# A nanobody against a CdiI immunity protein

A lone cysteine, followed directly by a phenylalanine, marks a site built from helices, strands and short loops. It belongs to our target, a CdiI immunity protein domain-containing protein from *Roseimicrobium gellanilyticum*.

Target sequence: MPRNMLTFRKDRWQGNGWPSIDIDPAEARYFPRLLAHLIATYGAAPTSVVETLDGYIADLTLLGTEVQVLLDTWTFSFAMPDESVRDRLLAELEQLPAEYFEDAASFSSDCFEAKFRRLAD

Starting nanobody: QVQLQESGGGLVQPGGSLRLSCAASGSIFSGAFMGWYRQAPGKQREPVAISISEDVTVYAEPVKGRFTISRDNAQNKVYLQMNSLKPEDTAVYYCWLLSFRLDLVSWGQGTQVTVSS

Co-folded model of the target and the binder:
């Protein structure tokens, strides 16, 4: 199967003005993988996760700031009020190996180990 | 609504071992992230070992090769085996759970681990 590779871009949420990182493609399998990465790399502390009609919203703290992660049918994005934290996270995401979020071996080689099939479902 | 209770902390000499246990109320382990965070004085709470599933575990780099997380879904427990302990491992260790099924994040009250001569 052709692999999909996440791309990241700088943006800003319209509703609250928070600096954001927008992610393509918006596929549900990447939501728990992004959370696992943020926990492992930045010590993120999730405070809530809510299922919506077509996706998920998670709230967490990391690097001294609030972060919200949103996934729905068309949108995958996370945002925080601290623009310098957003810029740091974006720069570091862009340095990850291209297959980092696709491959269970990538999880096991960097900071953690992941078995793709249970989370992808 | 899930309560997490840690046990097994204490005082240990450098190079020693401890095993932490966490018991969860209810039957919520399927599909949950479970694991351990720690917080040293003056520092932010940091992940130590997170079990994403029975097959998938994430370890913080400073503990890799020394700590092992395991889970017993039938008994609603998660464990942290801590070997080759160092003074820098001194912290309050918190059990943690995230359940997508229950829309729930829960933290234990914490158990103190002190590594000192």
């Amino acid at each position: 199967m052709p692999r999909n590779m996440l791309t990241f871009r700088k943006d800003r949420w319209q509703g609250n003005g928070w600096p954001s990182i927008d992610i393509d493609p918006a596929e549900a399998r990447y939501f728990p993988r992004l959370l696992a990465h943020l926990i492992a790399t930045y010590g993120a502390a999730p405070t809530s996760v809510v299922e919506t009609l077509d996706g998920y919203i998670a709230d967490l703290t990391l690097l001294g700031t609030e972060v919200q992660v949103l996934l729905d049918t068309w949108t995958f994005s996370f945002a925080m009020p601290d623009e310098s934290v957003r810029d740091r996270l974006l720069a570091e995401l862009e340095q990850l190996p291209a297959e980092y979020f696709e491959d269970a071996a990538s999880f096991s080689s960097d900071c953690f180990e992941a078995k793709f099939r249970r989370l992808a479902d | 609504q899930v309560q997490l209770q840690e046990s097994g902390g204490g005082l240990v000499q450098p190079g020693g071992s401890l095993r932490l246990s966490c018991a969860a109320s209810g039957s919520i382990f399927s599909g949950a992230f479970m694991g351990w965070y720690r917080q040293a004085p003056g520092k932010q709470r940091e992940p130590v070992a997170i079990s994403i599933s029975e097959d998938v575990t994430v370890y913080a780099e400073p503990v890799k090769g020394r700590f092992t997380i395991s889970r017993d879904n039938a008994q609603n427990k998660v464990y942290l085996q801590m070997n080759s302990l160092k003074p820098e491992d001194t912290a309050v260790y918190y059990c943690w759970l995230l359940s997508f099924r229950l829309d729930l994040v829960s933290w234990g009250q914490g158990t103190q681990v002190t590594v000192s001569s």

Every structure and binding effect here comes from computation, not experiment. Residues are numbered sequentially along each chain, without an antibody numbering scheme. Each round mutates the template, meaning the best binder so far. The starting template has no reliably predicted pose.

## CDR2 and CDR3

What happens with D55A/V105A, which trims a side chain in each loop? It scores below the template. Neither design settles into a dependable pose, so contacts cannot explain the difference.

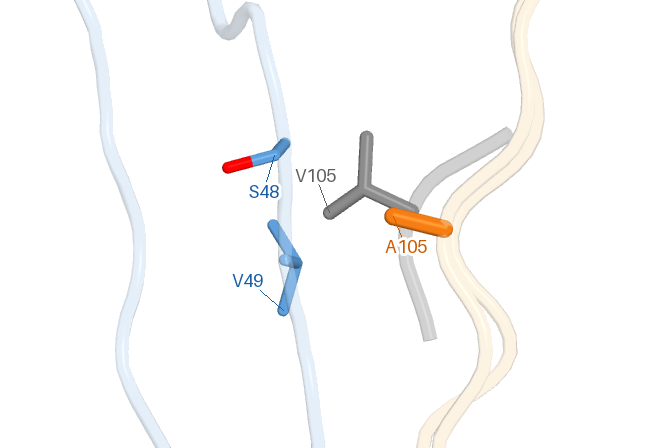
V105A by target Ser48 and Val49, with the old binder laid onto the new pose; old side chains are gray, new ones orange and target residues blue. Dashes in these pictures mark polar contacts in a single prediction; only those that persist from model to model count as bonds in the text.

How does S53T/D103W fare? It is predicted to improve binding and becomes the template. A pose emerges with the binder's Trp103 lying against target Val49, Val50, Glu51 and Tyr56, while its Thr53 makes no lasting contact. A broad ring plausibly suits this strand surface better than an aspartate near Glu51, although the mutations arrive together.

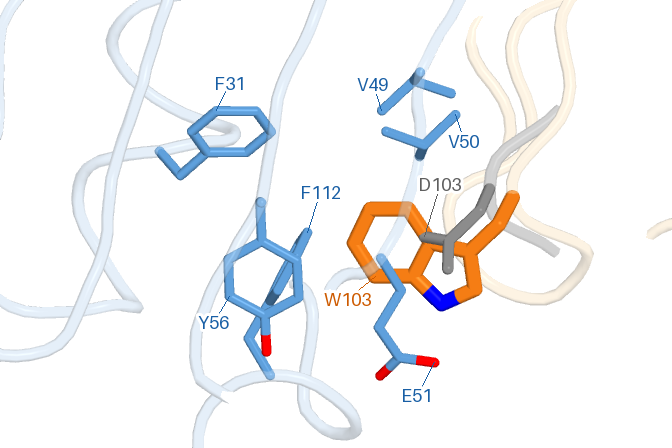
D103W by target Val49, Val50, Glu51 and Tyr56, with the old binder laid onto the new pose.

Is there room for the tyrosines of V56Y/L98Y? Predicted affinity is far lower. The binder's Val56 had grazed target Ser106, and its Leu98 had rested on target Val49. Now the pose is uncertain, perhaps because one or both rings are too bulky.

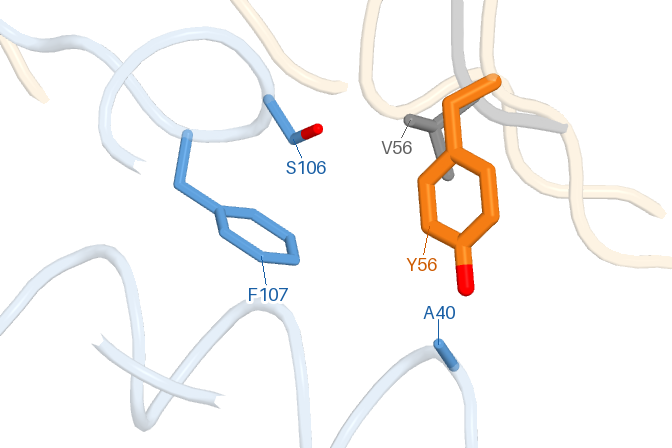
V56Y near target Ala40, Ser106 and Phe107, with the variant laid onto the earlier pose.

## The target's helices

What about G31I/R101E, in CDR1 and CDR3? This pair scores far above the template and replaces it. Neither original residue held a steady contact. The binder's Ile31 now nestles against target Cys111, Phe112 and Lys115, and its Thr53 gains target Ser108, Ser109 and Phe112. Its Glu101 only brushes Lys115. Added nonpolar packing and removal of a positive charge near that lysine may both help.

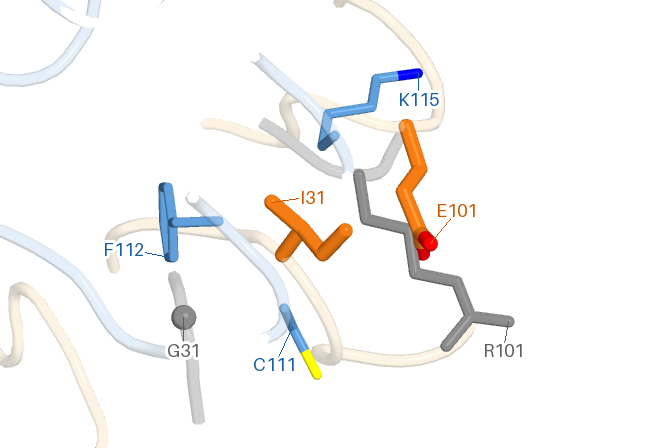
G31I/R101E beside target Cys111, Phe112 and Lys115.

Can CDR3 accept F100D/V105Y? The pair is predicted to be very harmful. The binder's Phe100 had sat among target Phe31, Pro32, Leu35, Phe112 and Phe116, with a backbone hydrogen bond to Lys115. Its Val105 had covered target Pro46, Thr47 and Ser48. No dependable pose remains. Burying aspartate in such an oily pocket is probably costly, and the tyrosine may add crowding.

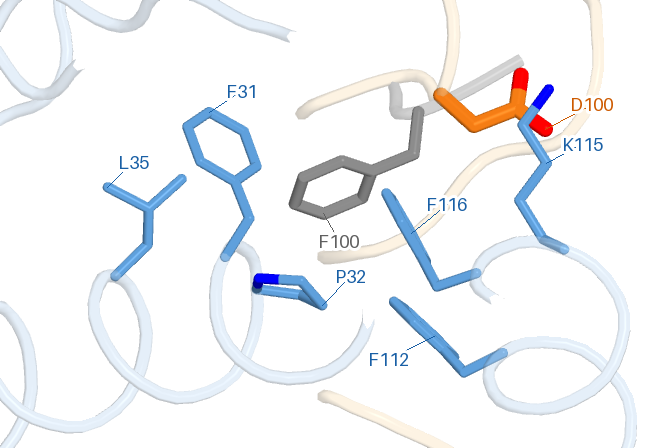
F100D among target Phe31, Leu35, Phe112 and Phe116, with the variant laid onto the earlier pose.

What do the CDR2 rings of I52F/V58Y bring? Predicted affinity is higher, and both are carried forward. Where the binder's Ile52 touched only target Ala36, Phe52 also reaches Ile39 and Ala40. Binder position 58 stays on Ala40, and framework Pro47 gains target Ile39. Small alanines plausibly leave room for rings to lie against this helix.

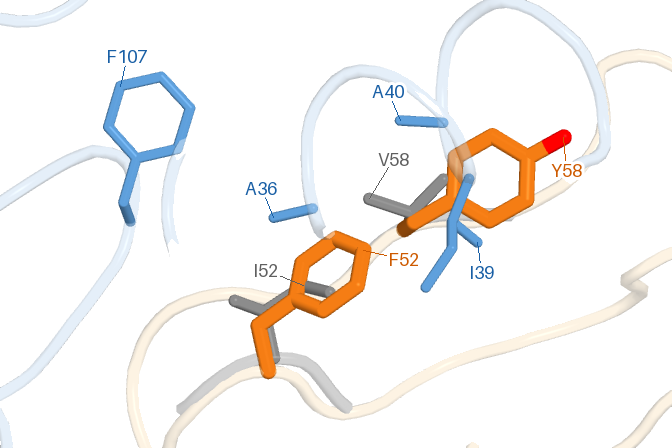
I52F/V58Y against target Ala36, Ile39 and Ala40.

How does F33L/E101Y compare? It is far inferior by the score. The binder's Phe33 in CDR1 had bridged target Pro32, Leu35, Ala36, Ile39 and Phe112, but leucine retains only Phe112. Its Tyr101 merely skims target Lys115 and Leu119. The broken bridge between helices is a likely cause, though the lost negative charge could matter too.

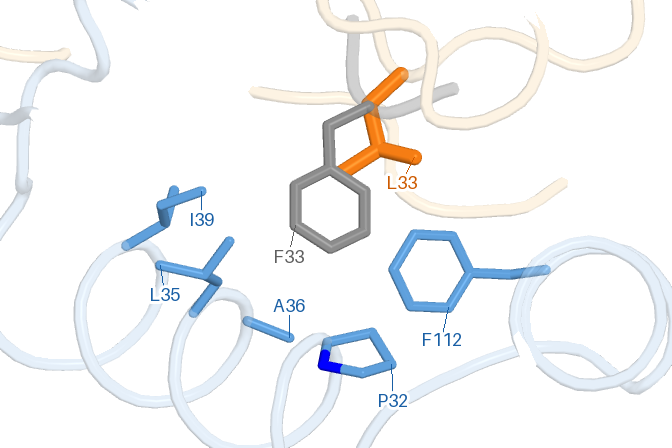
F33L by target Pro32, Leu35, Ala36, Ile39 and Phe112.

Would the leucines of F52L/T53L serve in CDR2? They are predicted to impair binding. The binder's Leu52 keeps the ring's partners, while its Leu53 leaves target Ser108 and Ser109 for Arg33, Ala36, Phe107 and Phe112. Framework Tyr37 also loses target Ala45. Touching more residues need not mean fitting better, and a small polar threonine may suit the serine loop.

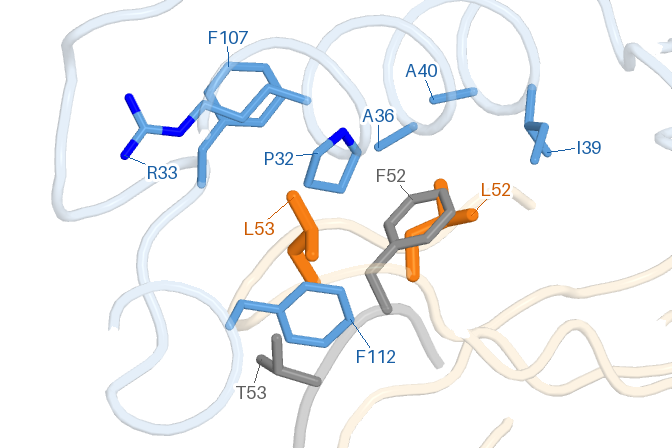
F52L/T53L near target Arg33, Ala36, Ile39, Phe107 and Phe112.

## The strand surface and neighboring helices

What follows from making CDR3 more polar with W103R/V105T? The variant scores far below the template and has no trustworthy pose. The binder's Trp103 had covered the strands, reached target Phe116 and hydrogen-bonded to Glu51. Arginine could in principle pair with that glutamate, but probably cannot replace the ring's packing. Threonine also puts a hydroxyl where the binder's Val105 had packed.

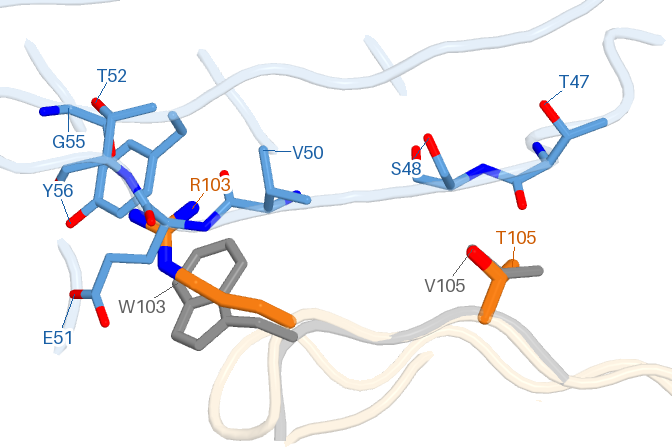
W103R/V105T by target Thr47, Ser48, Glu51 and Tyr56, with the variant laid onto the earlier pose.

And V56R/W103Q? Predicted affinity drops steeply. The binder's Gln103 touches target Glu51 and hydrogen-bonds to its backbone, but gives up Val49, Val50, Tyr56 and Phe116. Its Arg56 only grazes target Ser106 and Phe107, where valine had sat against Ser106. A hydrogen bond seems a poor substitute for broad nonpolar contact.

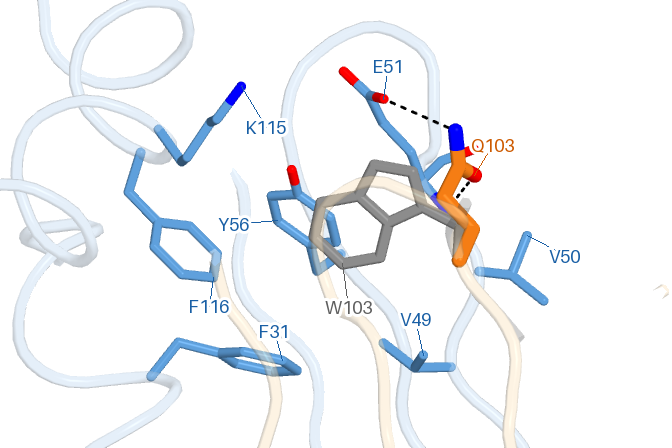
W103Q by target Val49, Val50, Glu51, Tyr56 and Phe116.

What does F52I/V105S do? It is predicted to impair binding severely. Isoleucine, back at binder position 52, keeps target Ile39 and Ala40 but loses Ala36. The binder's Ser105 leaves target Pro46 and Thr47, and only skims Ser48 and Val49. Packing thins in both places, so either mutation could be responsible.

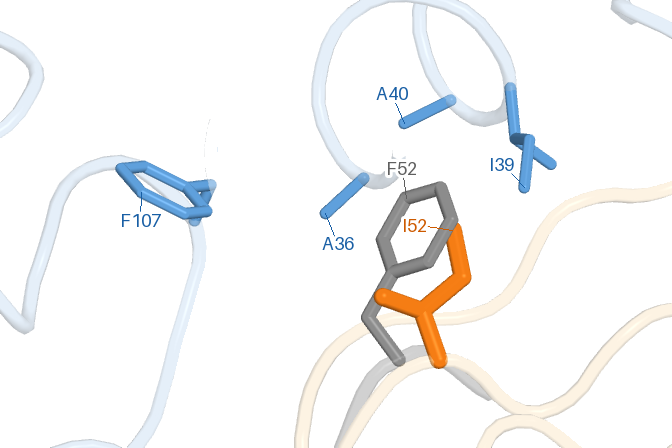
F52I near target Ala36, Ile39 and Ala40.

Does the all-nonpolar A32I/W103M behave differently? It scores below the template, though less steeply. The binder's Met103 preserves the strand contacts but loses target Phe116 and the hydrogen bond to Glu51. Binder position 32 just brushes target Phe112 either way. Methionine appears to do part of tryptophan's job.

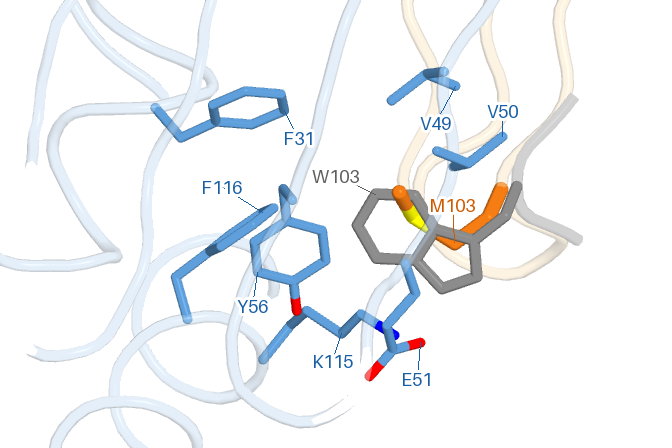
W103M by target Val49, Val50, Glu51, Tyr56 and Phe116.

## CDR1 and the surrounding loops

How much does I31L/Y58F matter? It is predicted to be harmless but no improvement, so the template stays. The binder's Leu31 meets target Cys111, Phe112 and Lys115 just as isoleucine did, and its Phe58 still lies on target Ala40. Similar size and chemistry seem sufficient here.

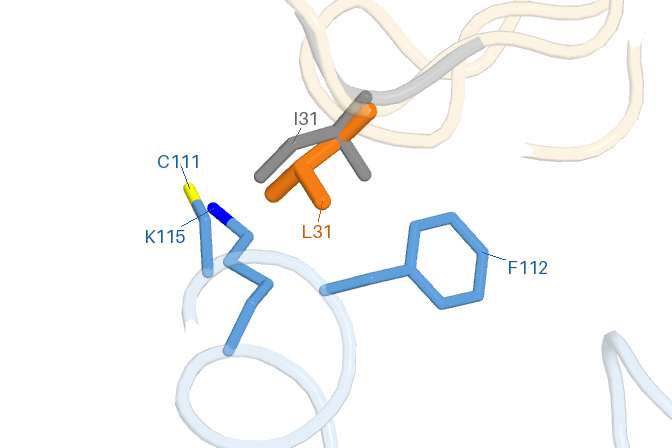
I31L beside target Cys111, Phe112 and Lys115.

What if two rings grow, as in F33Y/F52W? The result is far inferior by the score, and the pose shifts. The binder's Tyr33 keeps target Ala36 and Ile39 but loses Pro32, Leu35 and Phe112. Its Trp52 abandons the Ala36 helix for target Phe112. The added hydroxyl, the larger ring or both may overfill this space.

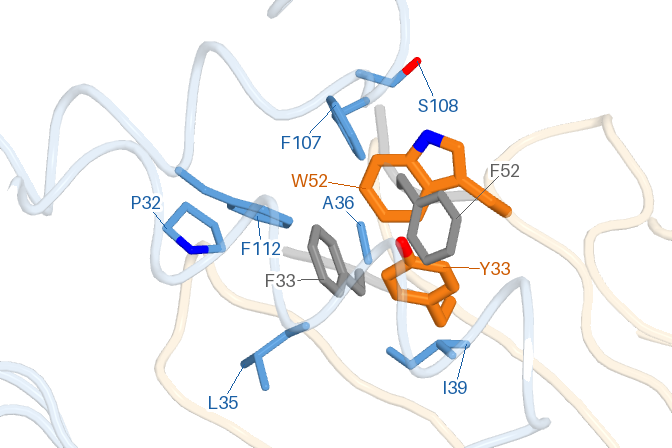
F33Y/F52W among target Pro32, Leu35, Ala36, Ile39 and Phe112.

How does I31F/Y58V turn out, adding one ring and removing another? Predicted affinity is lower. The binder's Phe31 keeps isoleucine's partners and adds target Phe116, but its neighbor Phe33 loses target Leu35. The binder's Val58 still touches target Ala40. Crowding in CDR1 or thinner cover over Ala40 could be responsible, and the contacts do not settle which.

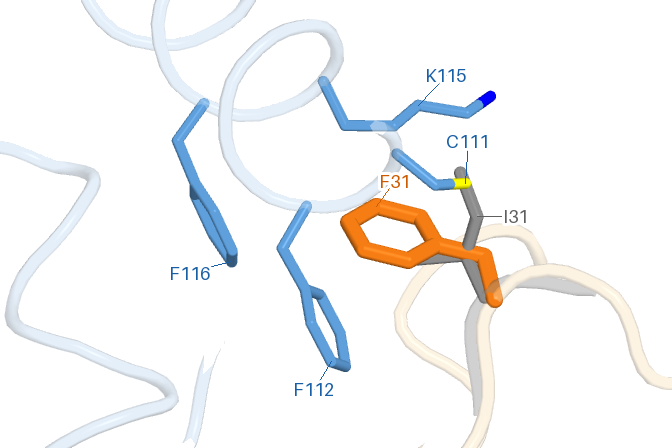
I31F beside target Cys111, Phe112, Lys115 and Phe116.

What comes of L98Y/L104A in CDR3? It scores far below the template and adopts a different pose. The binder's Leu98 had rested on target Pro46 and Val49, whereas Tyr98 meets Pro32 and hydrogen-bonds to the Arg29 backbone. Its Ala104 loses leucine's faint touch on target Val49. Both variants carrying Tyr98 lose the template's pose, suggesting that the ring does not fit.

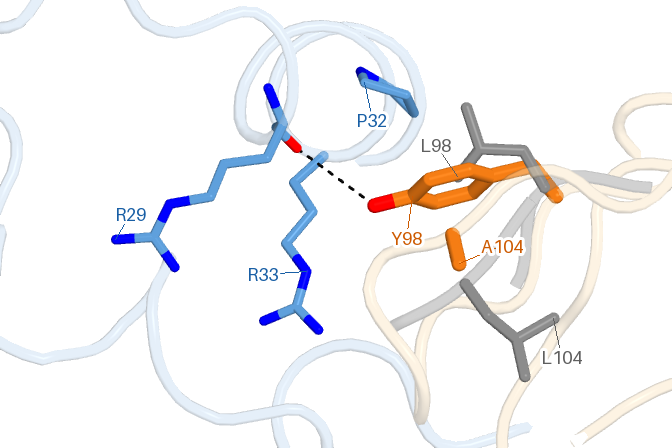
L98Y/L104A near target Arg29, Pro32 and Arg33, with the old binder laid onto the new pose.

Where does F33I/V56Q lead? It is predicted to be very harmful. Like leucine before it, isoleucine at binder position 33 holds only target Phe112, and neighboring Ile31 loses target Phe112 and Lys115. The binder's Gln56 gains target Phe107 and a hydrogen bond to the Ser106 backbone, apparently too little to offset the missing ring.

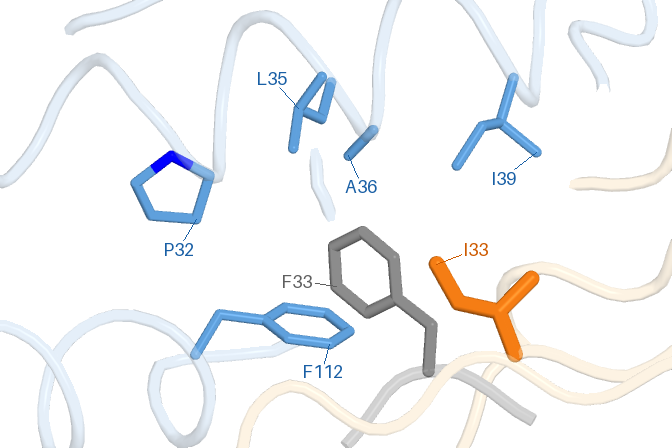
F33I by target Pro32, Leu35, Ala36, Ile39 and Phe112.

And what of Y58F/L104V? It scores about level with the template, which is retained. The binder's Phe58 stays on target Ala40, and its Val104 grazes target Val49 as leucine did. The tyrosine's hydroxyl again seems dispensable.

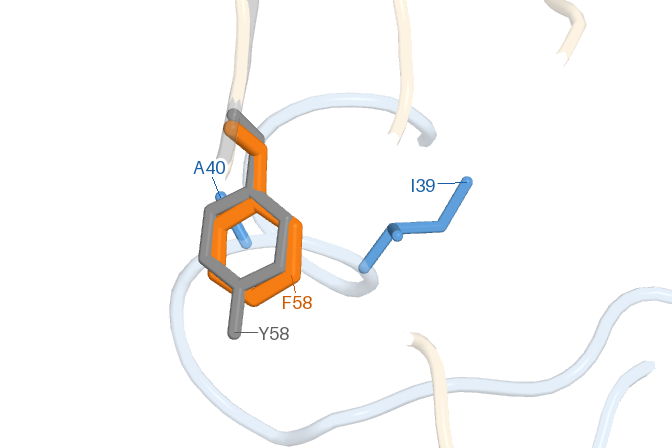
Y58F near target Ile39 and Ala40.

## What the target wants

The best design carries G31I/I52F/S53T/V58Y/R101E/D103W. It scores far above the start and has a confidently predicted interface.

Final nanobody: QVQLQESGGGLVQPGGSLRLSCAASGSIFSIAFMGWYRQAPGKQREPVAISFTEDVTYYAEPVKGRFTISRDNAQNKVYLQMNSLKPEDTAVYYCWLLSFELWLVSWGQGTQVTVSS

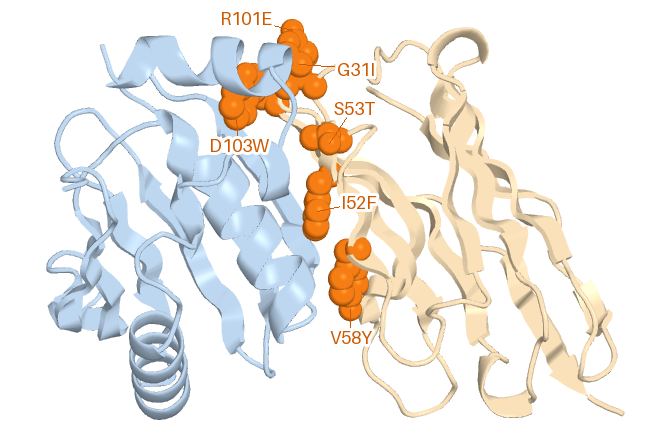
The final complex, with the target pale blue, the binder pale orange and side chains that differ from the start as orange spheres.

The predictions favor broad, closely fitted nonpolar contact, although paired mutations leave individual contributions uncertain. On the helices, they favor binder Phe33 and Phe100 around target Leu35 and Phe112, and binder Phe52 over target Ala36, Ile39 and Ala40. Binder position 31 suits isoleucine or leucine beside target Cys111, and position 58 suits tyrosine or phenylalanine.

On the strands, they favor binder Trp103, which combines packing with a hydrogen bond to target Glu51, supported by the compact, nonpolar Leu98 and Val105. At the edges, the binder keeps small Thr53 and Val56 by the target's serines, and Glu101 near target Lys115.

They disfavor charged or polar replacements at binder positions 100, 103 and 105, aliphatic side chains at 33, and extra bulk at 33, 52 or 98. New hydrogen bonds do not appear to repay lost packing.